The target is a helix-turn-helix domain protein from Syntrophorhabdaceae bacterium PtaU1.Bin034.

Target sequence: MKGEEKRKKLLTIESAAESYSQNIRTLRTSCLLGKVKGVKIGRKWFVTPEEMERLSREGYRNPHDPH

Starting minibinder: MSEKEMLKLLGVSRSKLESMGRNFARSKGYIVRSIELVPMVGALDVVVTAFDPAKNRTDVFVLTFKKDKDGKLVYTVEQYELN

This is the structural model for those sequences.
């Protein structure tokens, strides 16, 4: 059976902070600074569940070396 | 870094990036609803909100533009479900 391409879902940072027990203000600032991979759409920030799981495992990204 | 500063660093116009984002989404059969340019650390995101009439679904394409180690403008694409 042919595998289906994984589609990434977006969570608002409010929902992500609640679901992953993160401080909302810290999460928003982290998206702004590149410490968390986020997508800004209009006036709202979004993250994927995958990025939140990575955050739990590895911590914040280095904005000068985001890899 | 501001959008204007990032555009200068990348050597590309706002309108060119908007066109690339719009054309990408249209090539996939989407109806473009909006395009925003969002400066990121070391990159510029072209965020395209687009509607797929076949699936009745709104998705977001994020084209992340940056320069590679050789100074060449390159980009990657991510696709997300908005709802």
């Amino acid at each position: 059976m042919k595998g289906e391409e994984k589609r990434k879902k977006l969570l608002t940072i409010e929902s992500a902070a609640e679901s992953y027990s993160q401080n909302i203000r810290t999460l928003r600032t982290s998206c702004l600074l590149g410490k968390v991979k986020g997508v800004k759409i209009g006036r709202k920030w979004f993250v994927t569940p995958e990025e939140m799981e990575r955050l739990s495992r590895e911590g914040y990204r280095n904005p000068h070396d985001p890899h | 870094m501001s959008e204007k500063e990032m555009l200068k660093l990348l050597g590309v116009s706002r309108s060119k990036l908007e066109s690339m984002g719009r054309n990408f989404a249209r090539s996939k059969g989407y109806i473009v609803r909006s395009i925003e340019l969002v400066p990121m650390v070391g990159a510029l995101d072209v965020v395209v909100t687009a509607f797929d009439p076949a699936k009745n679904r709104t998705d977001v394409f994020v084209l992340t533009f940056k320069k590679d180690k050789d100074g060449k403008l390159v980009y990657t694409v991510e696709q997300y479900e908005l709802n």

Every structure and outcome here reflects how a computer model sees the interface, and none comes from an experiment.

## Step 1: L82→Q

The binder's L82, in a loop near its C-terminus, rests against the target's F46. With glutamine there, predicted affinity falls sharply. The model finds no reliable placement for the binder, probably because a polar amide is a poor partner for an aromatic ring that leucine covers well.

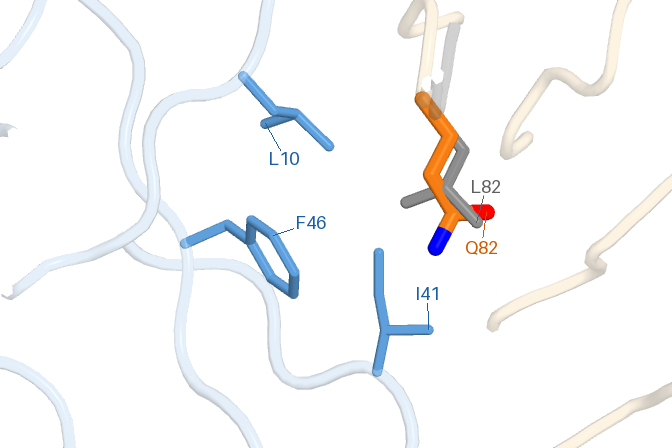
L82→Q beside the target's L10, I41 and F46, with the old side chain in gray, the new one in orange and target residues in blue. Only one of the repeated predictions is pictured each time, with dashes for its possible hydrogen bonds; some don't hold up in repeat predictions, and the text doesn't count them.

## Step 2: V41→N

In another binder loop, V41 only grazes the target's L33, G34 and P63. The modelled interface improves with asparagine, and this design becomes the baseline.

N41 hydrogen-bonds to the backbone of target P63, which valine's side chain cannot do and which may explain the gain. Elsewhere, binder V60 and L82 gain contact with target L10, and binder R57 no longer sits near the like-charged target R7.

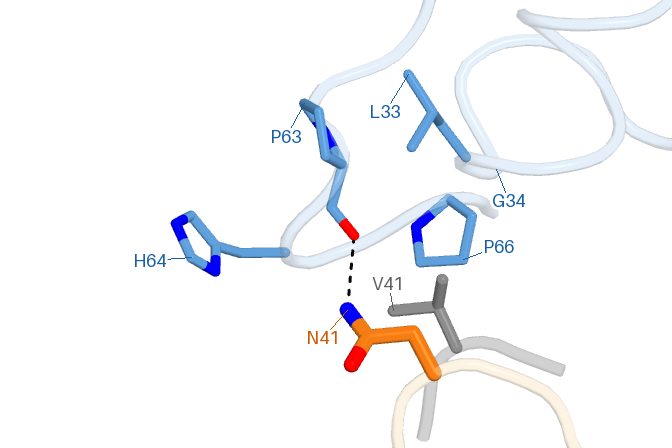
V41→N near the target's L33, G34 and P63.

## Step 3: Q79→P and E81→K

Both replacements are in the binder's fourth strand. Q79 brushes the target's K8, while E81 lies against target K9 and forms backbone hydrogen bonds with K8 and L10. Predicted affinity drops steeply, so the baseline stays.

The backbone bonds survive, and both new residues touch target R7, which is again close to binder R57. Proline may strain the strand, or lysine may be unwelcome among so many positive charges, but the effects cannot be separated.

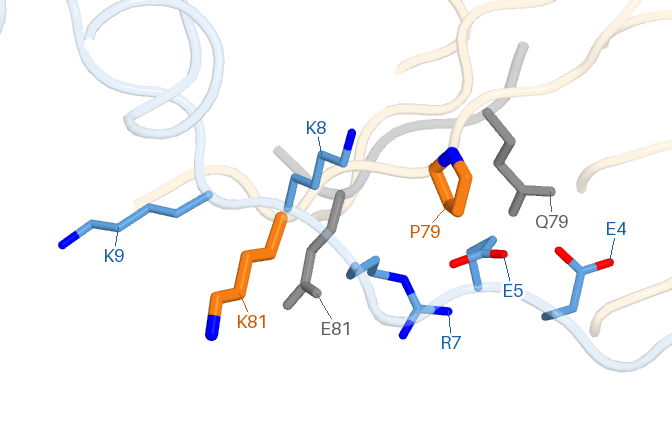
Q79→P and E81→K alongside the target's R7, K8 and K9.

## Step 4: E36→R and E81→H

E36, in the binder's first strand, touches the target's I41 and hydrogen-bonds to the backbone of its G42. Binder E81 pairs with the backbone of target K8 and L10. The modelled interface deteriorates badly, leaving no dependable pose. Losing the G42 bond and bringing arginine toward a lysine-rich surface are plausible causes, though histidine may contribute.

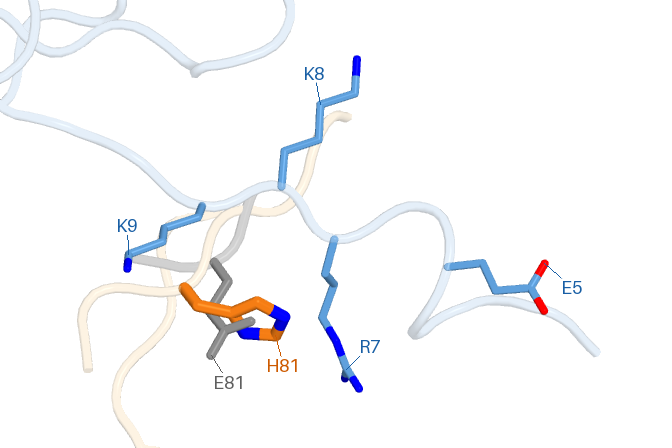
E81→H with the target's E5, R7, K8 and K9.

## Step 5: E36→I and V60→M

This step changes binder E36, the partner of target G42, along with third-strand V60, which nestles against the target's L10 and I41. The result is a large fall in predicted affinity. The binder no longer docks convincingly, which could reflect a missing hydrogen bond, crowding by the longer methionine, or both.

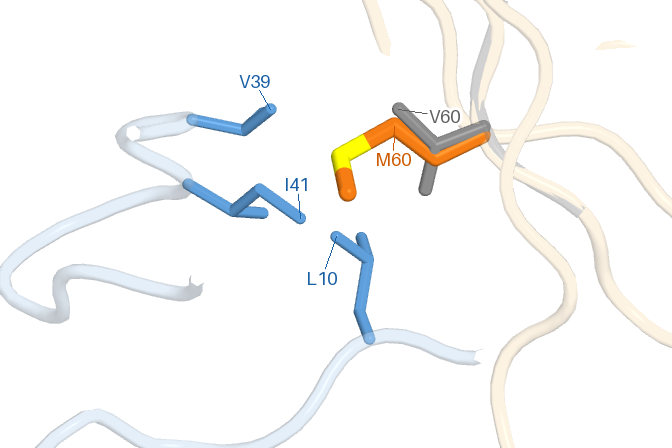
V60→M, laid onto the earlier design's pose, with the target's L10, V39 and I41.

## Step 6: V60→I

Here binder V60 changes alone, adding a single carbon next to the target's L10 and I41. Predicted affinity falls far below the baseline, and no trustworthy pose emerges. Isoleucine is hydrophobic and branched like valine, so size is the likely problem: this spot seems to have little spare room.

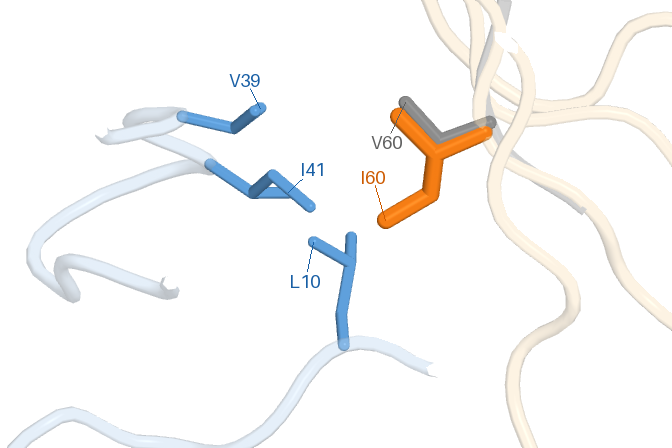
V60→I, overlaid on the earlier design's pose, among the target's L10, V39 and I41.

## Step 7: E81→L

The binder's E81 touches target K9 and holds target K8 and L10 through its backbone. With leucine, predicted affinity rises, and the replacement joins N41 in the baseline.

L81 keeps those contacts and also packs against the target's M1 and E5. The gain probably comes from covering more nonpolar surface, including the carbon stems of charged side chains. Removing a negative charge near target E5 may help too.

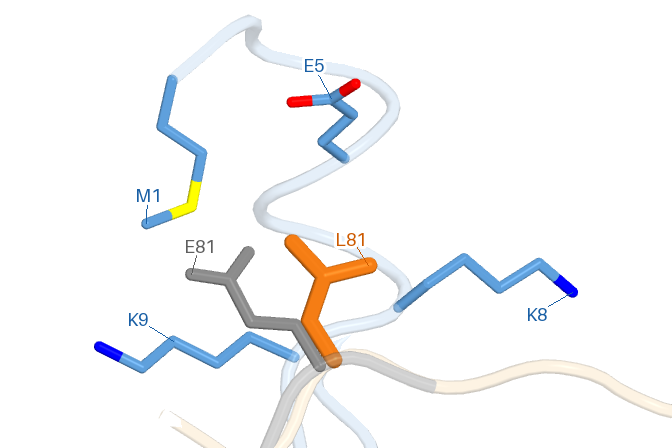
E81→L against the target's M1, E5, K8 and K9.

## Step 8: R57→I

In the current baseline, R57 in the binder's third strand forms a salt bridge with the target's E5. The modelled interface deteriorates with isoleucine, so arginine stays.

I57 makes no lasting contact. Binder L81 also loses the target's M1 and E5, and binder L82 loses target L10. The salt bridge may therefore help hold the target's N-terminal region against the binder.

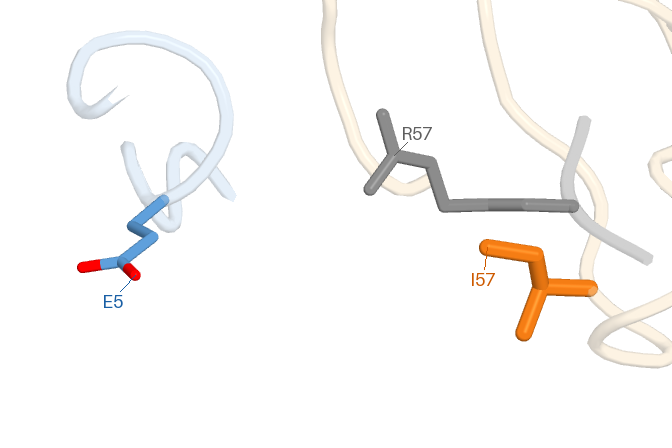
R57→I opposite the target's E5.

## Step 9: E36→I and M40→I

Two residues in the binder's first strand change: E36, which touches target I41 and bonds to G42, and M40, which leans on target W45. Predicted affinity falls heavily.

I36 still touches target I41 but cannot make the hydrogen bond, and I40 has no stable contact, perhaps because it lacks methionine's reach. Either loss could account for the result.

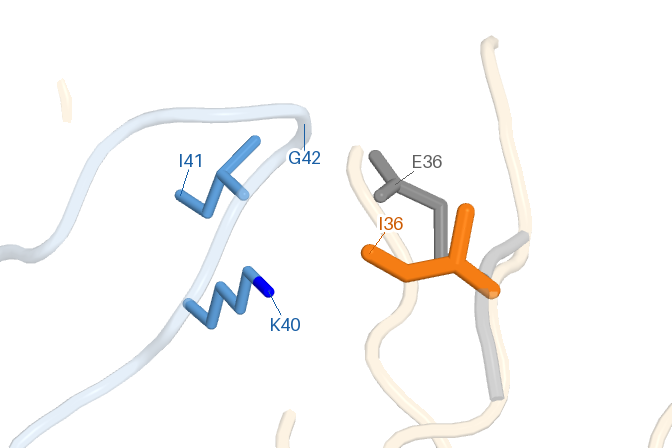
E36→I next to the target's K40, I41 and G42.

## Step 10: V47→T and R57→I

V47, in the binder's second strand, lightly touches the target's V39, K40 and I41, while binder R57 bridges to target E5. Predicted affinity falls, and neither replacement is kept.

T47 makes the same faint contacts as valine. Binder D59 gains a salt bridge with target R7, but binder L81 again loses target M1 and E5. Since R57→I alone causes a similar decline, it is probably enough to explain this one.

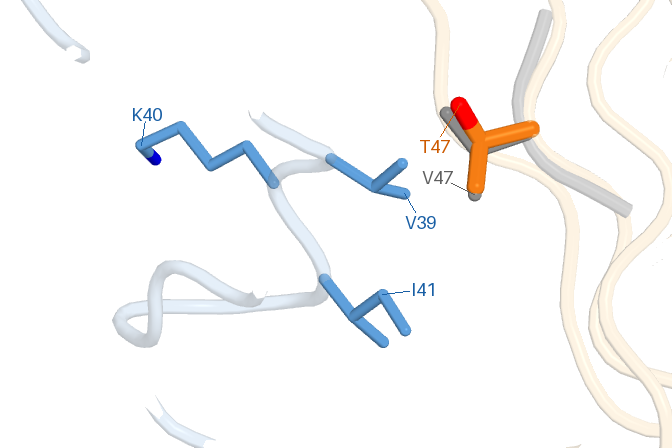
V47→T facing the target's V39, K40 and I41.

## Step 11: K66→R

K66, in the binder's third strand, has no consistent contact with the target. Arginine leaves predicted affinity essentially unchanged, and the baseline keeps lysine. R66 just skims the target's P66 and H67, apparently too lightly to matter.

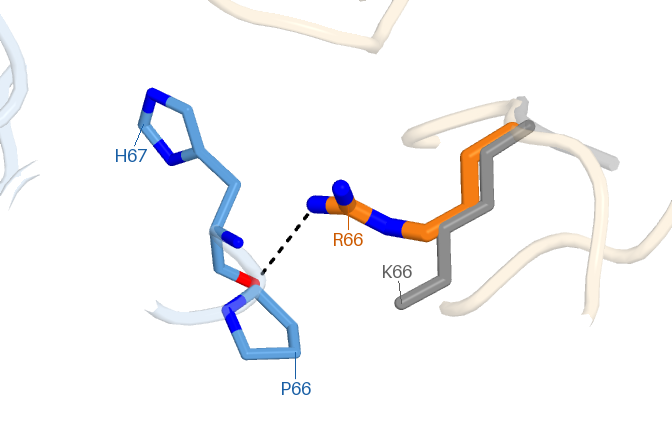
K66→R near the target's P66 and H67.

## Step 12: M6→W and K66→R

The same arginine now comes with a replacement in the binder's first helix. Neither M6 nor K66 engages the target steadily. The modelled interface improves, and both replacements enter the baseline.

W6 and R66 make no stable target contact either, so the contacts do not explain the gain. Because K66→R alone is neutral, tryptophan or the combination seems responsible, possibly through an effect on the binder's own fold.

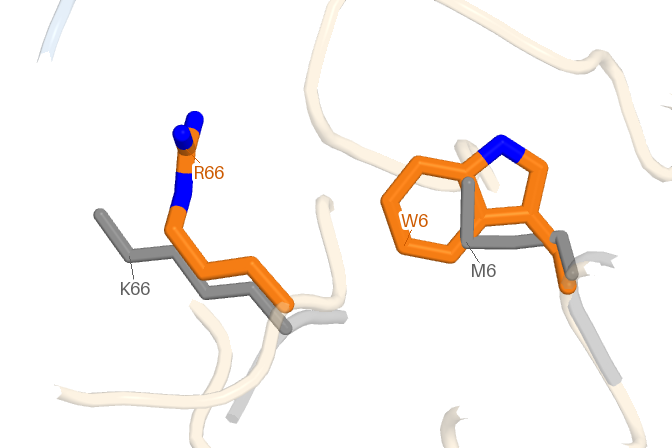
M6→W and K66→R, with no target residue close enough to draw.

## Step 13: K67→L and L82→A

Binder K67, in the third strand, has no regular partner on the target, whereas binder L82 sits against target L10 and F46. The modelled interface deteriorates severely, and the binder's position becomes uncertain. Alanine is probably too small to cover that hydrophobic patch, which would fit the result for L82→Q, although K67→L may share the blame.

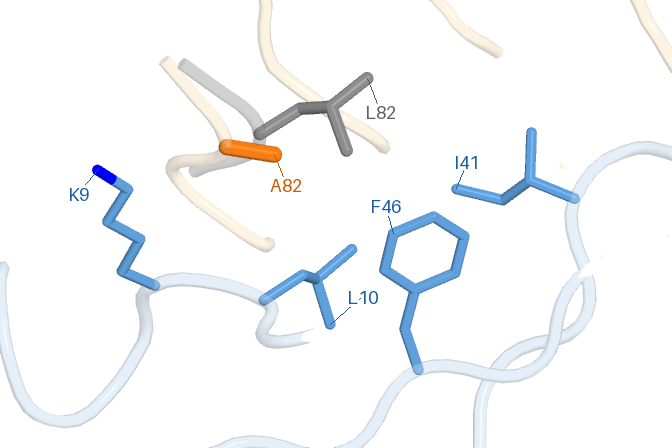
L82→A, placed on the earlier design's pose, with the target's L10, I41 and F46.

## Step 14: N83→H

The binder's C-terminal residue, N83, makes glancing contact with target K9. Predicted affinity holds about level with histidine, which is not carried forward. H83 has no persistent contact, suggesting that the light touch on K9 contributes little.

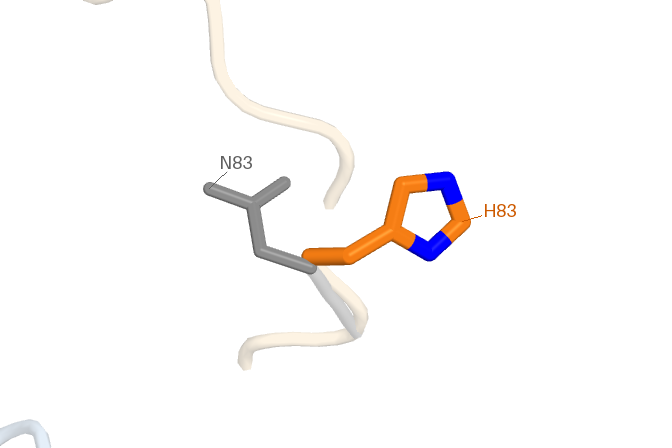
N83→H, with no target residue near enough to show.

## Step 15: K67→E

This replacement reverses the charge of binder K67, which has no steady hold on the target. The modelled interface is much the same, and the baseline stands. E67 finds no partner either, so charge here seems to matter little.

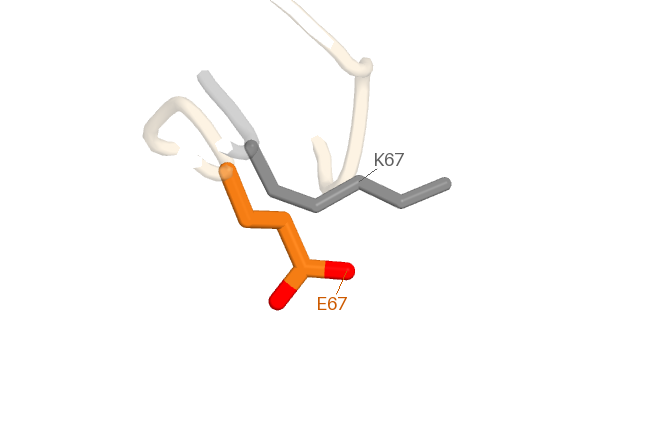
K67→E, with no target residue within drawing range.

## Step 16: N41→Q

By now, binder N41 hydrogen-bonds to the backbones of both L33 and P63 in the target. Lengthening it to glutamine makes no clear difference to predicted affinity, so asparagine remains. Q41 lacks both bonds but packs against target L33, which may compensate.

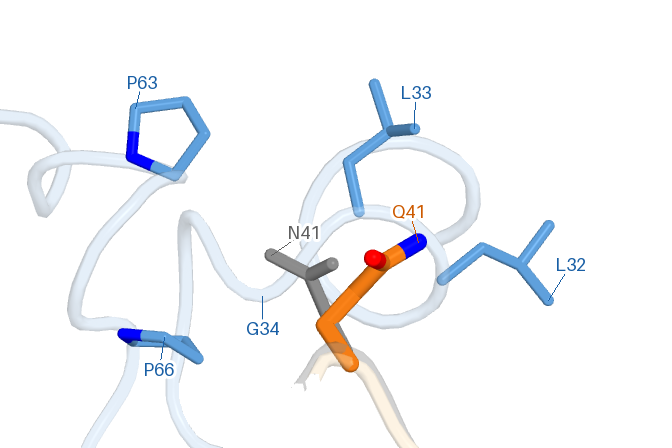
N41→Q beside the target's L33, G34 and P63.

## Step 17: Y80→W

Y80, in the binder's fourth strand, lies against the target's L10, V39 and T48. Predicted affinity plunges with tryptophan, and the model cannot settle on a pose. The larger double ring probably does not fit where tyrosine does, so Y80 stays.

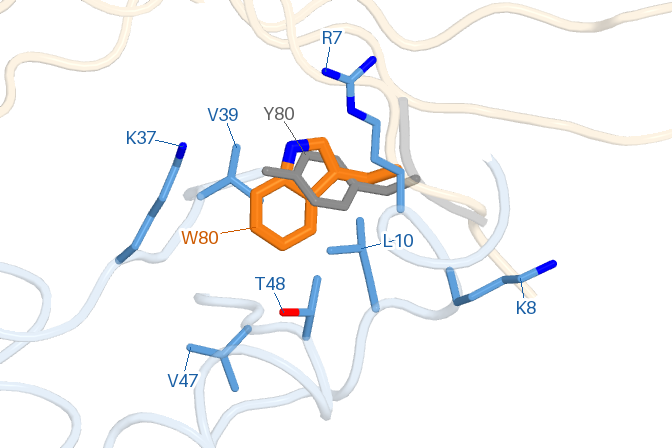
Y80→W among the target's L10, V39 and T48.

## The resulting design

The best design is the baseline from step 12, carrying M6→W, V41→N, K66→R and E81→L. Its predicted affinity is far above that of the start, and its interface is modelled with confidence.

Final sequence: MSEKEWLKLLGVSRSKLESMGRNFARSKGYIVRSIELVPMNGALDVVVTAFDPAKNRTDVFVLTFRKDKDGKLVYTVEQYLLN

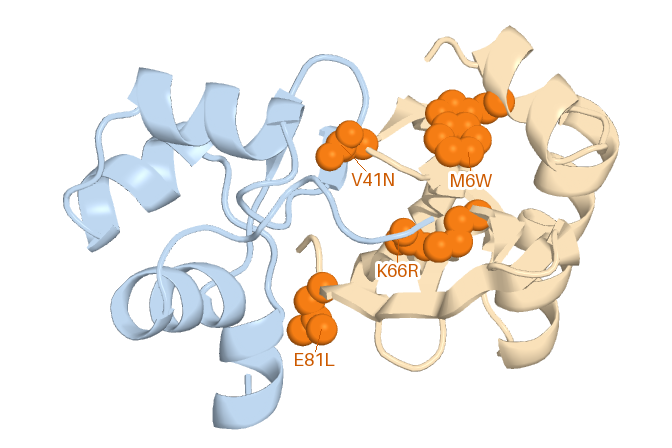
The final complex, with the target in pale blue, the binder in pale orange and the side chains that differ from the start as orange spheres.

## What this target wants

The predictions favor closely fitted side chains over the target's hydrophobic L10, V39, I41 and F46. The binder supplies small valines at 60 and 62, tyrosine at 80 and leucine at 82. Binder position 81 pairs its backbone with target K8 and L10, and does best with a leucine that also reaches target M1, E5 and K9.

Around this center, the favored design hydrogen-bonds to the target's backbone through E36 and N41, though glutamine serves about as well at 41. Binder R57 and E78 form salt bridges with target E5 and K37, while binder V38 and M40 cover target K40 and W45. The roles of V38, V62 and E78 rest on modelled contacts alone, and the benefit of W6 with R66 remains unexplained.

The predictions argue against extra bulk at binder positions 60 and 80, a polar residue at 82 and loss of the salt bridge at 57. Shrinking L82, replacing E36 or M40, and putting proline at 79 or lysine or histidine at 81 also look risky, though that evidence comes only from paired replacements.